# Side-chain swaps in a minibinder against a DUF5333 protein

The target was a DUF5333 domain-containing protein from Paracoccaceae: MKTLKTALAATALALATPATAQEVSQDEVNATLGADPQLWAGLFQLAMAWDIDNNCDSIEPRRIAATSYIFGLYNQARAYGYSRRQIRAFQTADSTEARLRDEVGAYYEANGVVEGNAETYCALGRAEMAAGSPAGQLMRTR

The starting design was a 77-residue minibinder: PPFPPFSLYYIFYFFFNVGGNADDPDDEEIFEALLDGEMTPEQQEELQRLAESEDDESEESEEEFEQLLEEIAESAQ

Folding the sequences together gives this model.
């Protein structure tokens, strides 16, 4: 049904371009990374999986799979030529956090998750696992 | 433990499960070294292999995972 895609076999070896980080503002870095649809979708999936794991006692994280997924996303961000510092600043930015909160919250509303009701989180987690979504591949039943 | 909502730093920290103790300052340094580490293609393949066998919950897989994370973190030093 589903494979952990090898998007990881990524076009790894970008042609040797000089890093352009010196003349790019952090606002521009954040805008570029935040506009990458694959990178952003991955961050969304991680945030949702994390939140479901925190709110549902019958679901636990696939820690090793999630670590592999995180490094894959990090490598995608590095392919832009940005420094580790620039990427870290994006990942810790208040705007990144606020956007993730808003988008996961909207997804929860659309899918019947009710704050304070653990079973609604568990139901979503099971649906994601059944669908084989990226978030579902980061979870397992306990 | 309560984490700030949707902070990618704490989300990554949660999934890496490095140290597991928020009160230990060495755990934060290890975590940050891990993020600064560079994974070789061989290490990427090993991590993927471990992820594929994760459902077996073998003690060997867990030990290999922790050892791999240490290797990556050491490469940043």
């Amino acid at each position: 049904m589903k494979t952990l895609k090898t998007a990881l076999a990524a076009t790894a070896l970008a042609l040797a371009t000089p890093a352009t980080a010196q003349e790019v503002s952090q606002d521009e870095v954040n805008a570029t990374l935040g506009a990458d649809p694959q990178l952003w979708a991955g961050l969304f999936q991680l945030a949702m999986a994390w939140d479901i794991d925190n709110n549902c006692d019958s679901i636990e994280p696939r820690r090793i799979a999630a670590t592999s997924y995180i490094f894959g996303l990090y490598n995608q961000a590095r392919a832009y030529g940005y420094s580790r510092r620039q990427i870290r600043a994006f990942q810790t930015a208040d705007s990144t956090e606020a956007r993730l909160r808003d988008e996961v919250g909207a997804y929860y509303e659309a899918n019947g998750v009710v704050e304070g009701n653990a079973e609604t989180y568990c139901a979503l987690g099971r649906a994601e696992m059944a669908a084989g979504s990226p978030a579902g591949q980061l979870m397992r039943t306990r | 433990p309560p984490f700030p909502p949707f902070s990618l730093y704490y989300i990554f920290y949660f999934f890496f499960n490095v140290g597991g103790n928020a009160d230990d300052p060495d755990d934060e340094e290890i975590f940050e070294a891990l993020l600064d580490g560079e994974m070789t293609p061989e290490q990427q393949e090993e991590l993927q292999r471990l992820a594929e066998s994760e459902d077996d919950e073998s003690e060997e897989s867990e030990e290999e995972f922790e050892q791999l994370l240490e290797e990556i973190a050491e490469s940043a030093q």

The binder's first helix and the loop before it laid Phe6, Leu8, Ile11, Phe12, Phe14, Phe15 and Phe16 across a largely hydrophobic target surface that included Leu46, Trp50, Ile70 and Leu100. Its third and fourth helices gathered around target Ile64, while its acidic residues paired with target arginines. All structures and binding effects described here were computed, and none was measured in the lab.

1. The first mutant carried Leu50→Glu, in the binder's third helix, where the leucine rested against target Ile64. The result was a large predicted loss. No reliable pose emerged, so the new contacts are unknown, but a charged carboxylate is probably a poor neighbor for isoleucine.

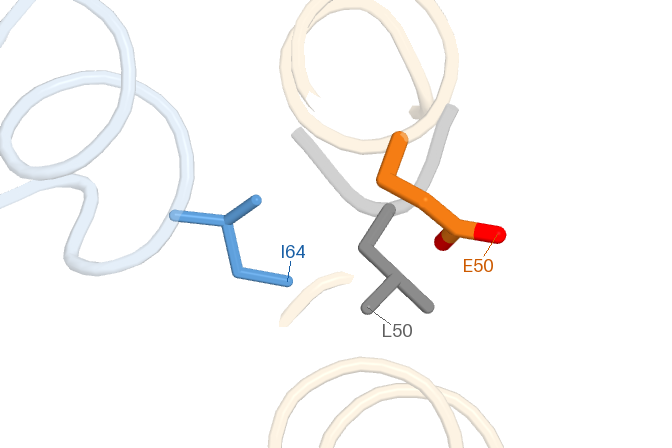
Leu50→Glu beside target Ile64, with the old side chain in gray, the new one in orange and the target in blue. In every panel, a dashed line is a polar contact in that particular model; a bond that most other predictions lack is treated as absent in the text.

2. Phe16→Met changed a first-helix residue that touched target Thr67, Ile70 and Phe71. Computed binding went up, and this mutant became the current lead. Methionine kept the same partners, although binder Glu62 lost its salt bridge to target Arg63. A flexible hydrophobic chain may settle into this patch more easily than a rigid ring.

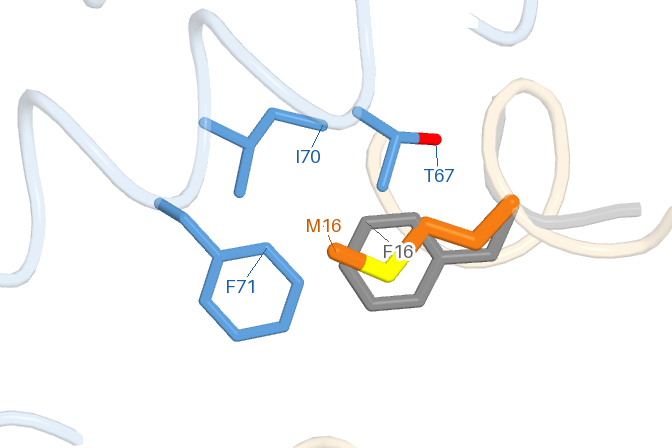
Phe16→Met with target Thr67, Ile70 and Phe71.

3. Glu57→Gly and Leu69→Tyr came together. Glu57, in a loop, formed a salt bridge with target Arg140 but lay near the like charge of target Glu60; Leu69, in the fourth helix, only grazed target Thr67. The mutant was a poorer predicted binder. Neither new residue held a steady contact, and binder Asp55 also lost its bridge to Arg140. The lost charge pairs may have mattered, but the two swaps cannot be separated.

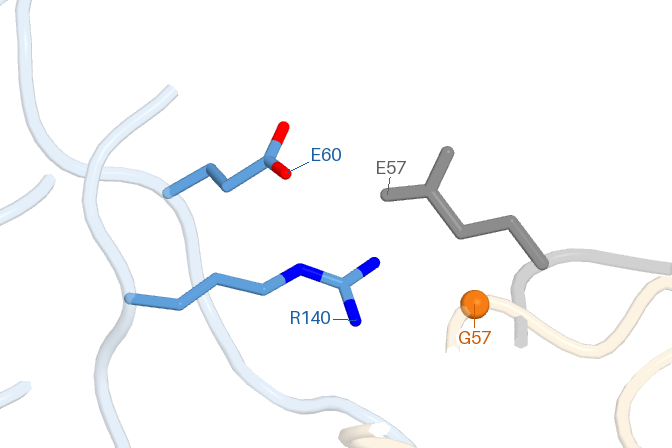
Glu57→Gly with target Glu60 and Arg140.

4. Ala51→Asp replaced a small third-helix residue nestled against target Ile64 and Ala65. The predicted effect was negative. The aspartate touched only Ala65, and the bridge from binder Asp55 to target Arg140 disappeared. This snug, nonpolar spot likely offers little to a charge.

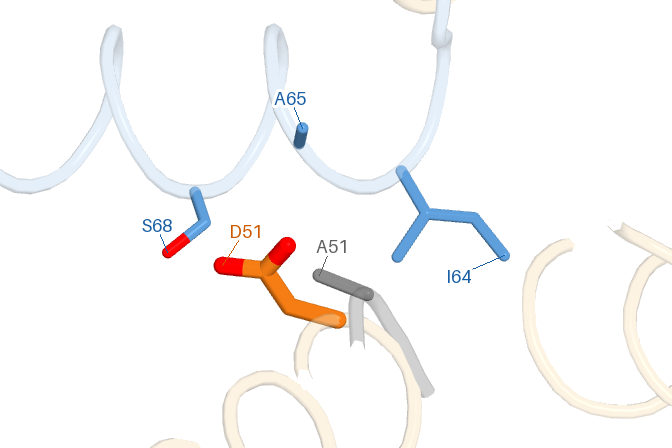
Ala51→Asp with target Ile64, Ala65 and Ser68.

5. Phe15→Leu altered a first-helix ring surrounded by target Leu46, Ala49, Trp50, Pro61, Ala66 and Ile70. Computed binding went down. Leucine reached only Pro61 and Ala66, and nearby binder residues shifted their contacts, suggesting that it was too small for the pocket.

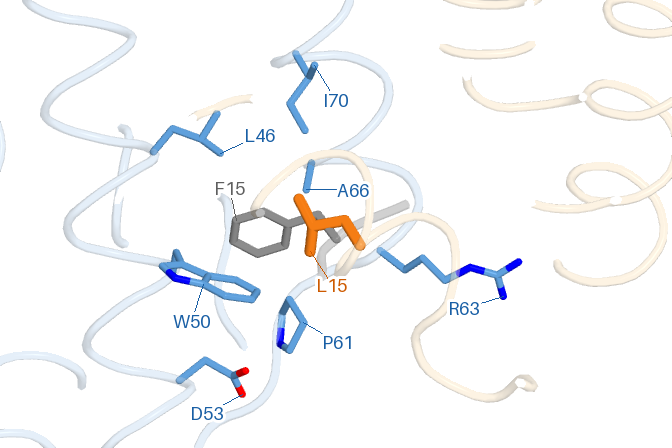
Phe15→Leu with target Leu46, Trp50, Pro61, Ala66, Ile70 and neighbors.

6. In the binder's opening loop, Phe6→Leu changed a residue lying against target Ala47, Trp50, Asp51, Leu100, Arg101 and Val104. This gave a predicted loss. Leucine retained just Ala47 and Leu100, while binder Phe3 picked up Asp51 and Arg101. The site seems to favor a broad ring at position 6.

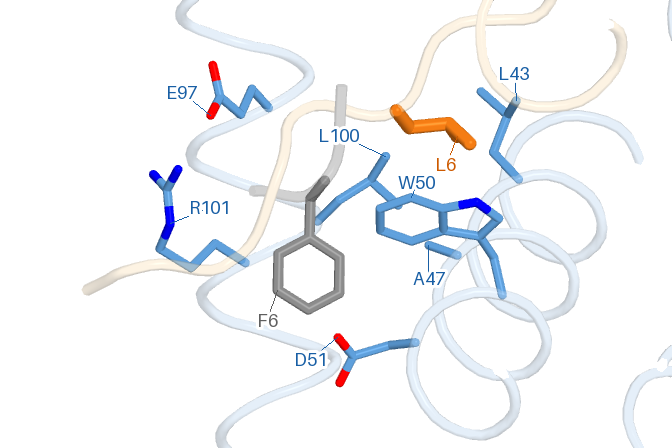
Phe6→Leu with target Ala47, Trp50, Asp51, Leu100, Arg101 and neighbors.

7. Phe65→Leu was made in the fourth helix, where the ring leaned on target Ile64 and Thr67. The mutant was a poorer predicted binder. Leucine kept both partners and added target Arg63, but binder Glu54 lost its hydrogen bonds to the backbone of Arg63 and Ile64. The ring may have helped hold the neighboring third helix in position.

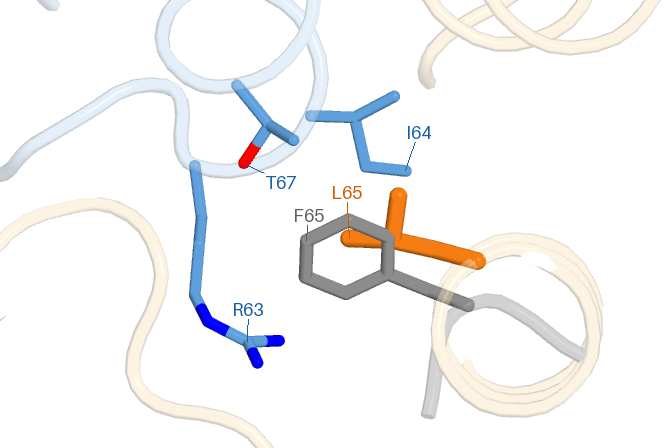
Phe65→Leu with target Arg63, Ile64 and Thr67.

8. Phe6→Asn returned to the loop residue that spanned target Trp50, Leu100 and their neighbors. The predicted effect was negative. The residue's only contact was now a hydrogen bond from its backbone to target Glu97, and binder Phe3 moved onto target Ala47 and Trp50. Like leucine, asparagine apparently could not replace the ring's nonpolar surface.

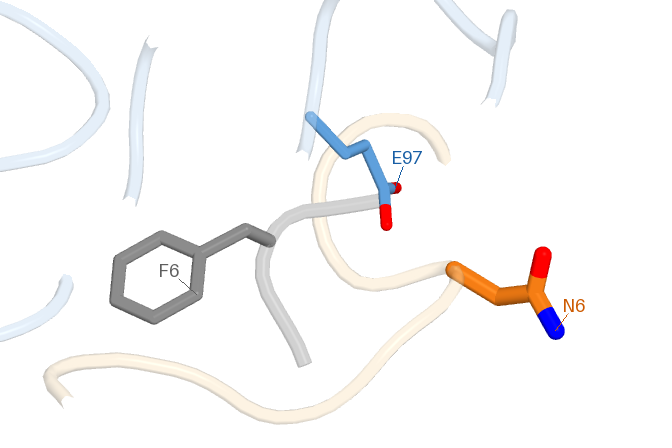
Phe6→Asn with target Glu97, the old binder overlaid on the new pose.

9. Ser7→Thr added a methyl group to a loop residue that just brushed target Glu97. Computed binding was essentially unchanged, and the current lead stayed. Threonine touched target Thr92, so there seems to be room for a small addition, with little to gain from it.

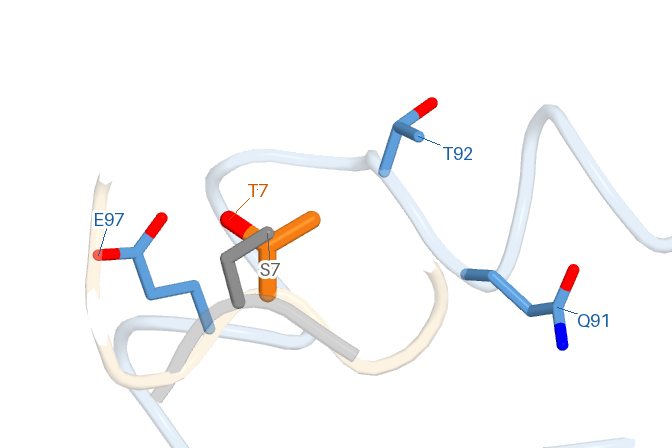
Ser7→Thr with target Gln91, Thr92 and Glu97.

10. Phe12→Pro replaced a first-helix ring that met target Ile70 and Gln91. A predicted loss followed. Proline kept only Ile70, and binder Phe6 slipped away from target Ala47, Asp51 and Leu100. Proline is short and cannot donate a backbone hydrogen bond, so it may have both reduced packing and distorted the helix.

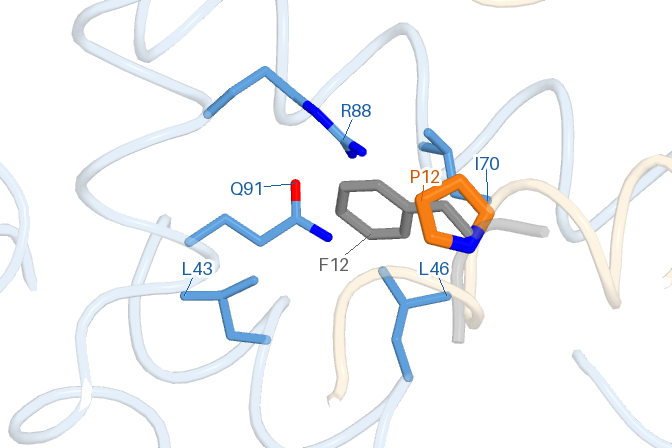
Phe12→Pro with target Leu43, Leu46, Ile70, Arg88 and Gln91.

11. Ala51→Tyr put a large ring where the binder's alanine met target Ile64 and Ala65. Computed binding fell. Tyrosine held only Ala65, and binder Glu54 and Asp55 lost their links to target Arg140. The ring was probably too bulky to let the third helix sit close.

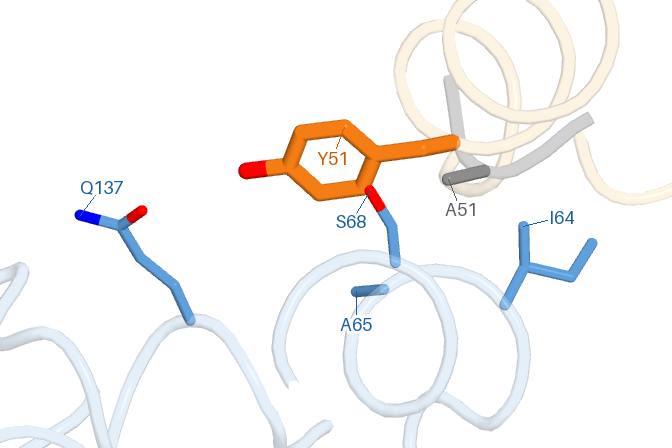
Ala51→Tyr with target Ile64, Ala65, Ser68 and Gln137.

12. Phe15→Tyr added a hydroxyl to the ring in the pocket lined by target Leu46, Trp50, Pro61, Ala66 and Ile70. This was a predicted gain, and the mutant took over as the current lead. Tyrosine kept most of the packing and hydrogen-bonded to the backbone of Trp50, while its own backbone bonded to target Thr67. Unlike leucine, it preserved the ring, and the added polar anchor plausibly explains the gain.

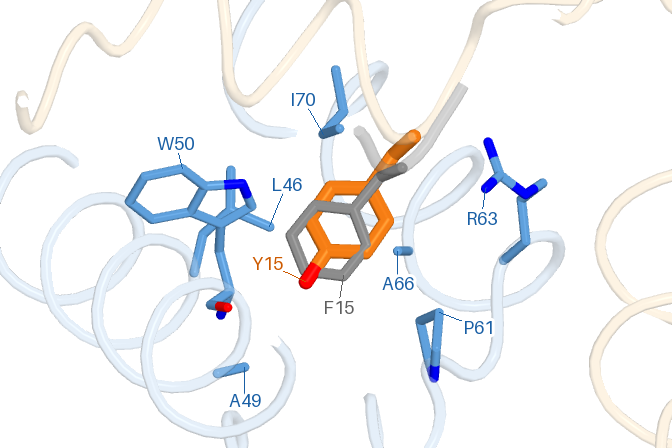
Phe15→Tyr with target Leu46, Trp50, Pro61, Ala66, Ile70 and neighbors.

13. Leu50→Ile changed only the branching of the binder side chain resting on target Ile64. Computed binding dropped sharply. Isoleucine still touched Ile64, so the local contact does not explain the drop. Farther away, binder Leu8 lost its backbone hydrogen bond with target Gln91, and binder Tyr9 left target Arg88 and Gln91. Given the glutamate result too, leucine's particular shape may matter here.

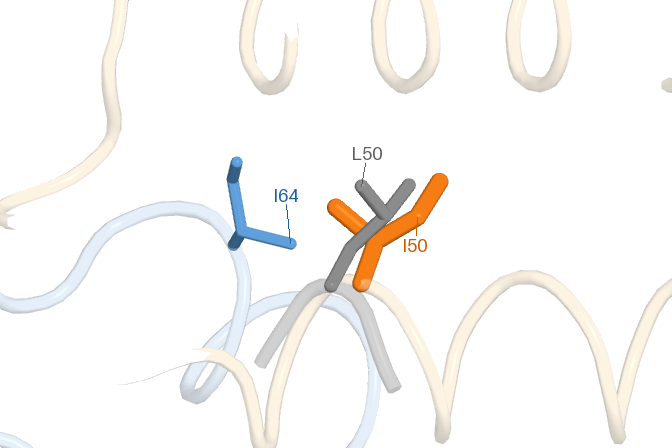
Leu50→Ile beside target Ile64.

14. Phe12→Gln introduced an amide where, in the current lead, the binder's ring touched target Leu43, Leu46, Ile70 and Tyr74. The mutant was a far poorer predicted binder. Glutamine found no stable partner, and binder Leu8 and Tyr9 lost contacts with target Gln91. This patch likely needs a hydrophobic side chain long enough to reach into it.

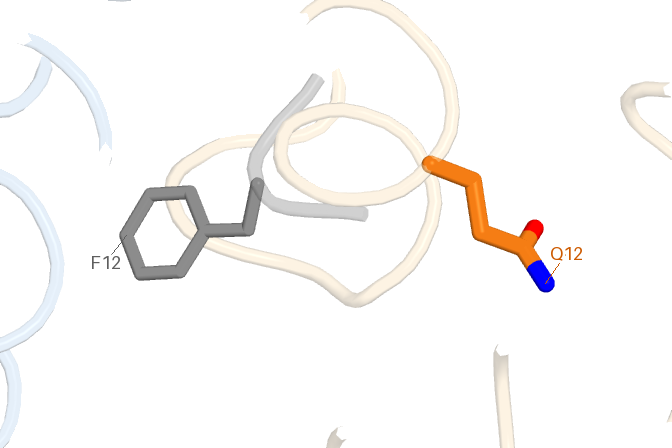
Phe12→Gln, with the old binder overlaid on the new pose and no target residue near enough to draw.

15. Ser7→Tyr enlarged the loop serine, which by now lay lightly against target Gln91 and Thr92. The predicted effect was strongly negative. Tyrosine packed against target Arg88 and Gln91, but the Leu8 backbone bond and Tyr9 contact to Gln91 vanished, and binder Ile11 left target Leu46. Where threonine had fitted, a ring seems to have displaced the start of the helix.

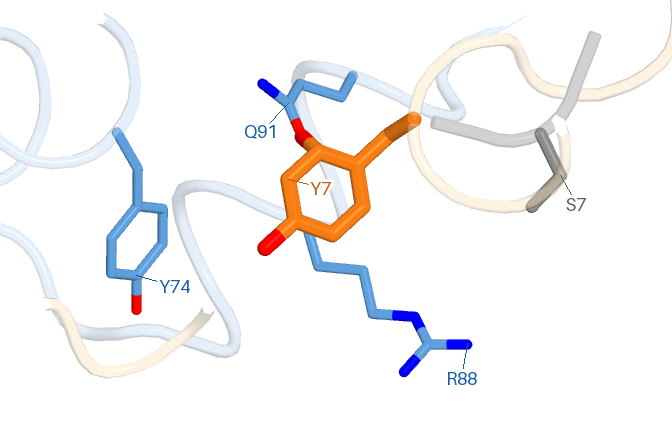
Ser7→Tyr with target Tyr74, Arg88 and Gln91, the old binder overlaid on the new pose.

16. Glu32→Ser changed a second-helix residue that formed a salt bridge with target Arg88. Computed binding went down. Serine made no lasting contact; binder Asp36 took up Arg88, but Tyr9 lost its hold on target Arg88 and Gln91. The glutamate may have kept the arginine placed for that packing.

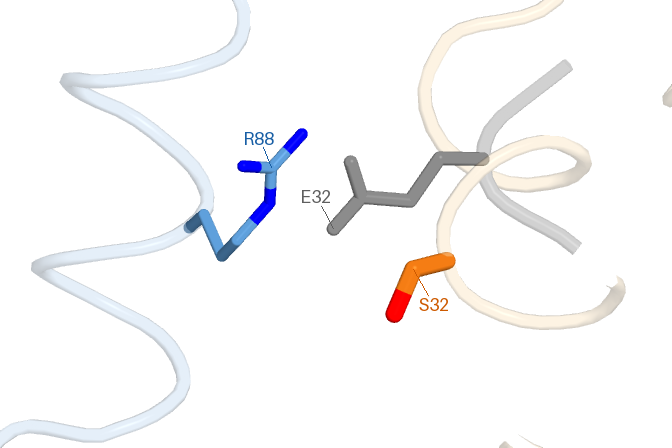
Glu32→Ser with target Arg88.

17. Glu57→Lys reversed the charge of a loop residue that had no steady target contact in the current lead. The mutant was a better predicted binder and became the current lead. Lysine formed a salt bridge with target Glu60 and lay against target Arg140 despite their like charges. Pairing with Glu60, which neither glutamate nor glycine could do, is the likely benefit.

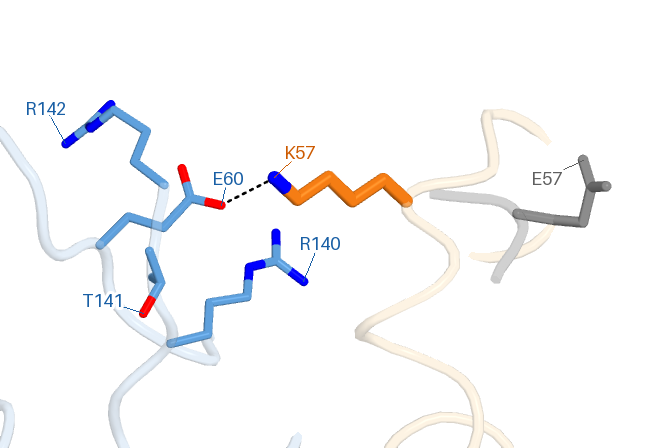
Glu57→Lys with target Glu60, Arg140, Thr141 and Arg142, the old binder overlaid on the new pose.

18. Leu34→Ala shortened a second-helix residue that rested on target Phe71. The predicted effect was about neutral, and the swap was not kept. Alanine hardly reached Phe71, but binder Leu69 now packed against it, perhaps making up the difference.

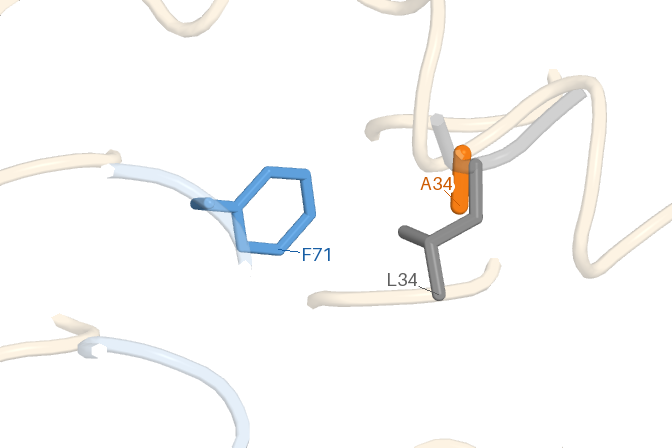
Leu34→Ala with target Phe71.

19. Phe12→Met and Ala51→Val were made together. The binder's Phe12 touched target Leu43, Leu46, Ile70 and Tyr74, and its Ala51 touched target Ile64 and Ala65. The pair brought a predicted gain and was kept. Methionine held Leu46 and Ile70, valine kept both of alanine's partners, and binder Asp36 gained a hydrogen bond to Tyr74. Methionine offers hydrophobic reach that proline and glutamine lacked, and valine avoids aspartate's charge and tyrosine's bulk, but neither swap can be credited alone.

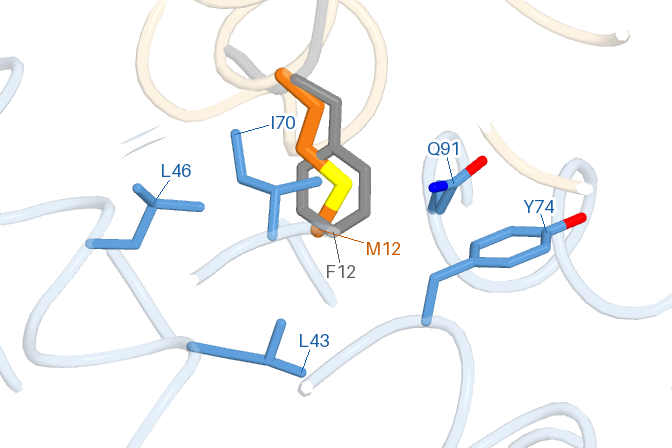
Phe12→Met with target Leu43, Leu46, Ile70, Tyr74 and Gln91.

That mutant was the best design overall, combining Phe12→Met, Phe15→Tyr, Phe16→Met, Ala51→Val and Glu57→Lys. It was a far better predicted binder than the start, with a confidently modelled interface.

Its sequence was: PPFPPFSLYYIMYFYMNVGGNADDPDDEEIFEALLDGEMTPEQQEELQRLVESEDDKSEESEEEFEQLLEEIAESAQ

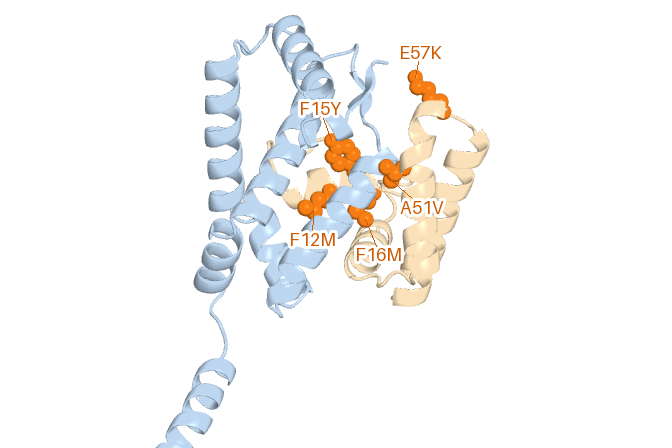
The final complex, with the target in pale blue, the binder in pale orange and the changed side chains as orange spheres.

Against this target, the predictions favor a hydrophobic first helix covering target Leu46, Trp50 and Ile70. On the binder, that means phenylalanine at position 6 in the preceding loop, tyrosine at 15 to fill the pocket and bond to the target backbone, methionine at 16, and a long hydrophobic residue at 12. Around target Ile64, they favor binder Leu50, Phe65 and a small nonpolar residue at 51, with Glu54 free to bond to the target backbone. At the edges, they favor matched charges: binder Glu32 with target Arg88, and binder Lys57 with target Glu60.

The predictions argue against shrinking the rings at binder positions 6, 15 and 65, putting proline or glutamine at 12, adding a bulky ring at 7 or 51, and placing an acid at 50 or 51. Even isoleucine at 50 carried a large predicted cost, so a similar side chain is not always a safe substitute.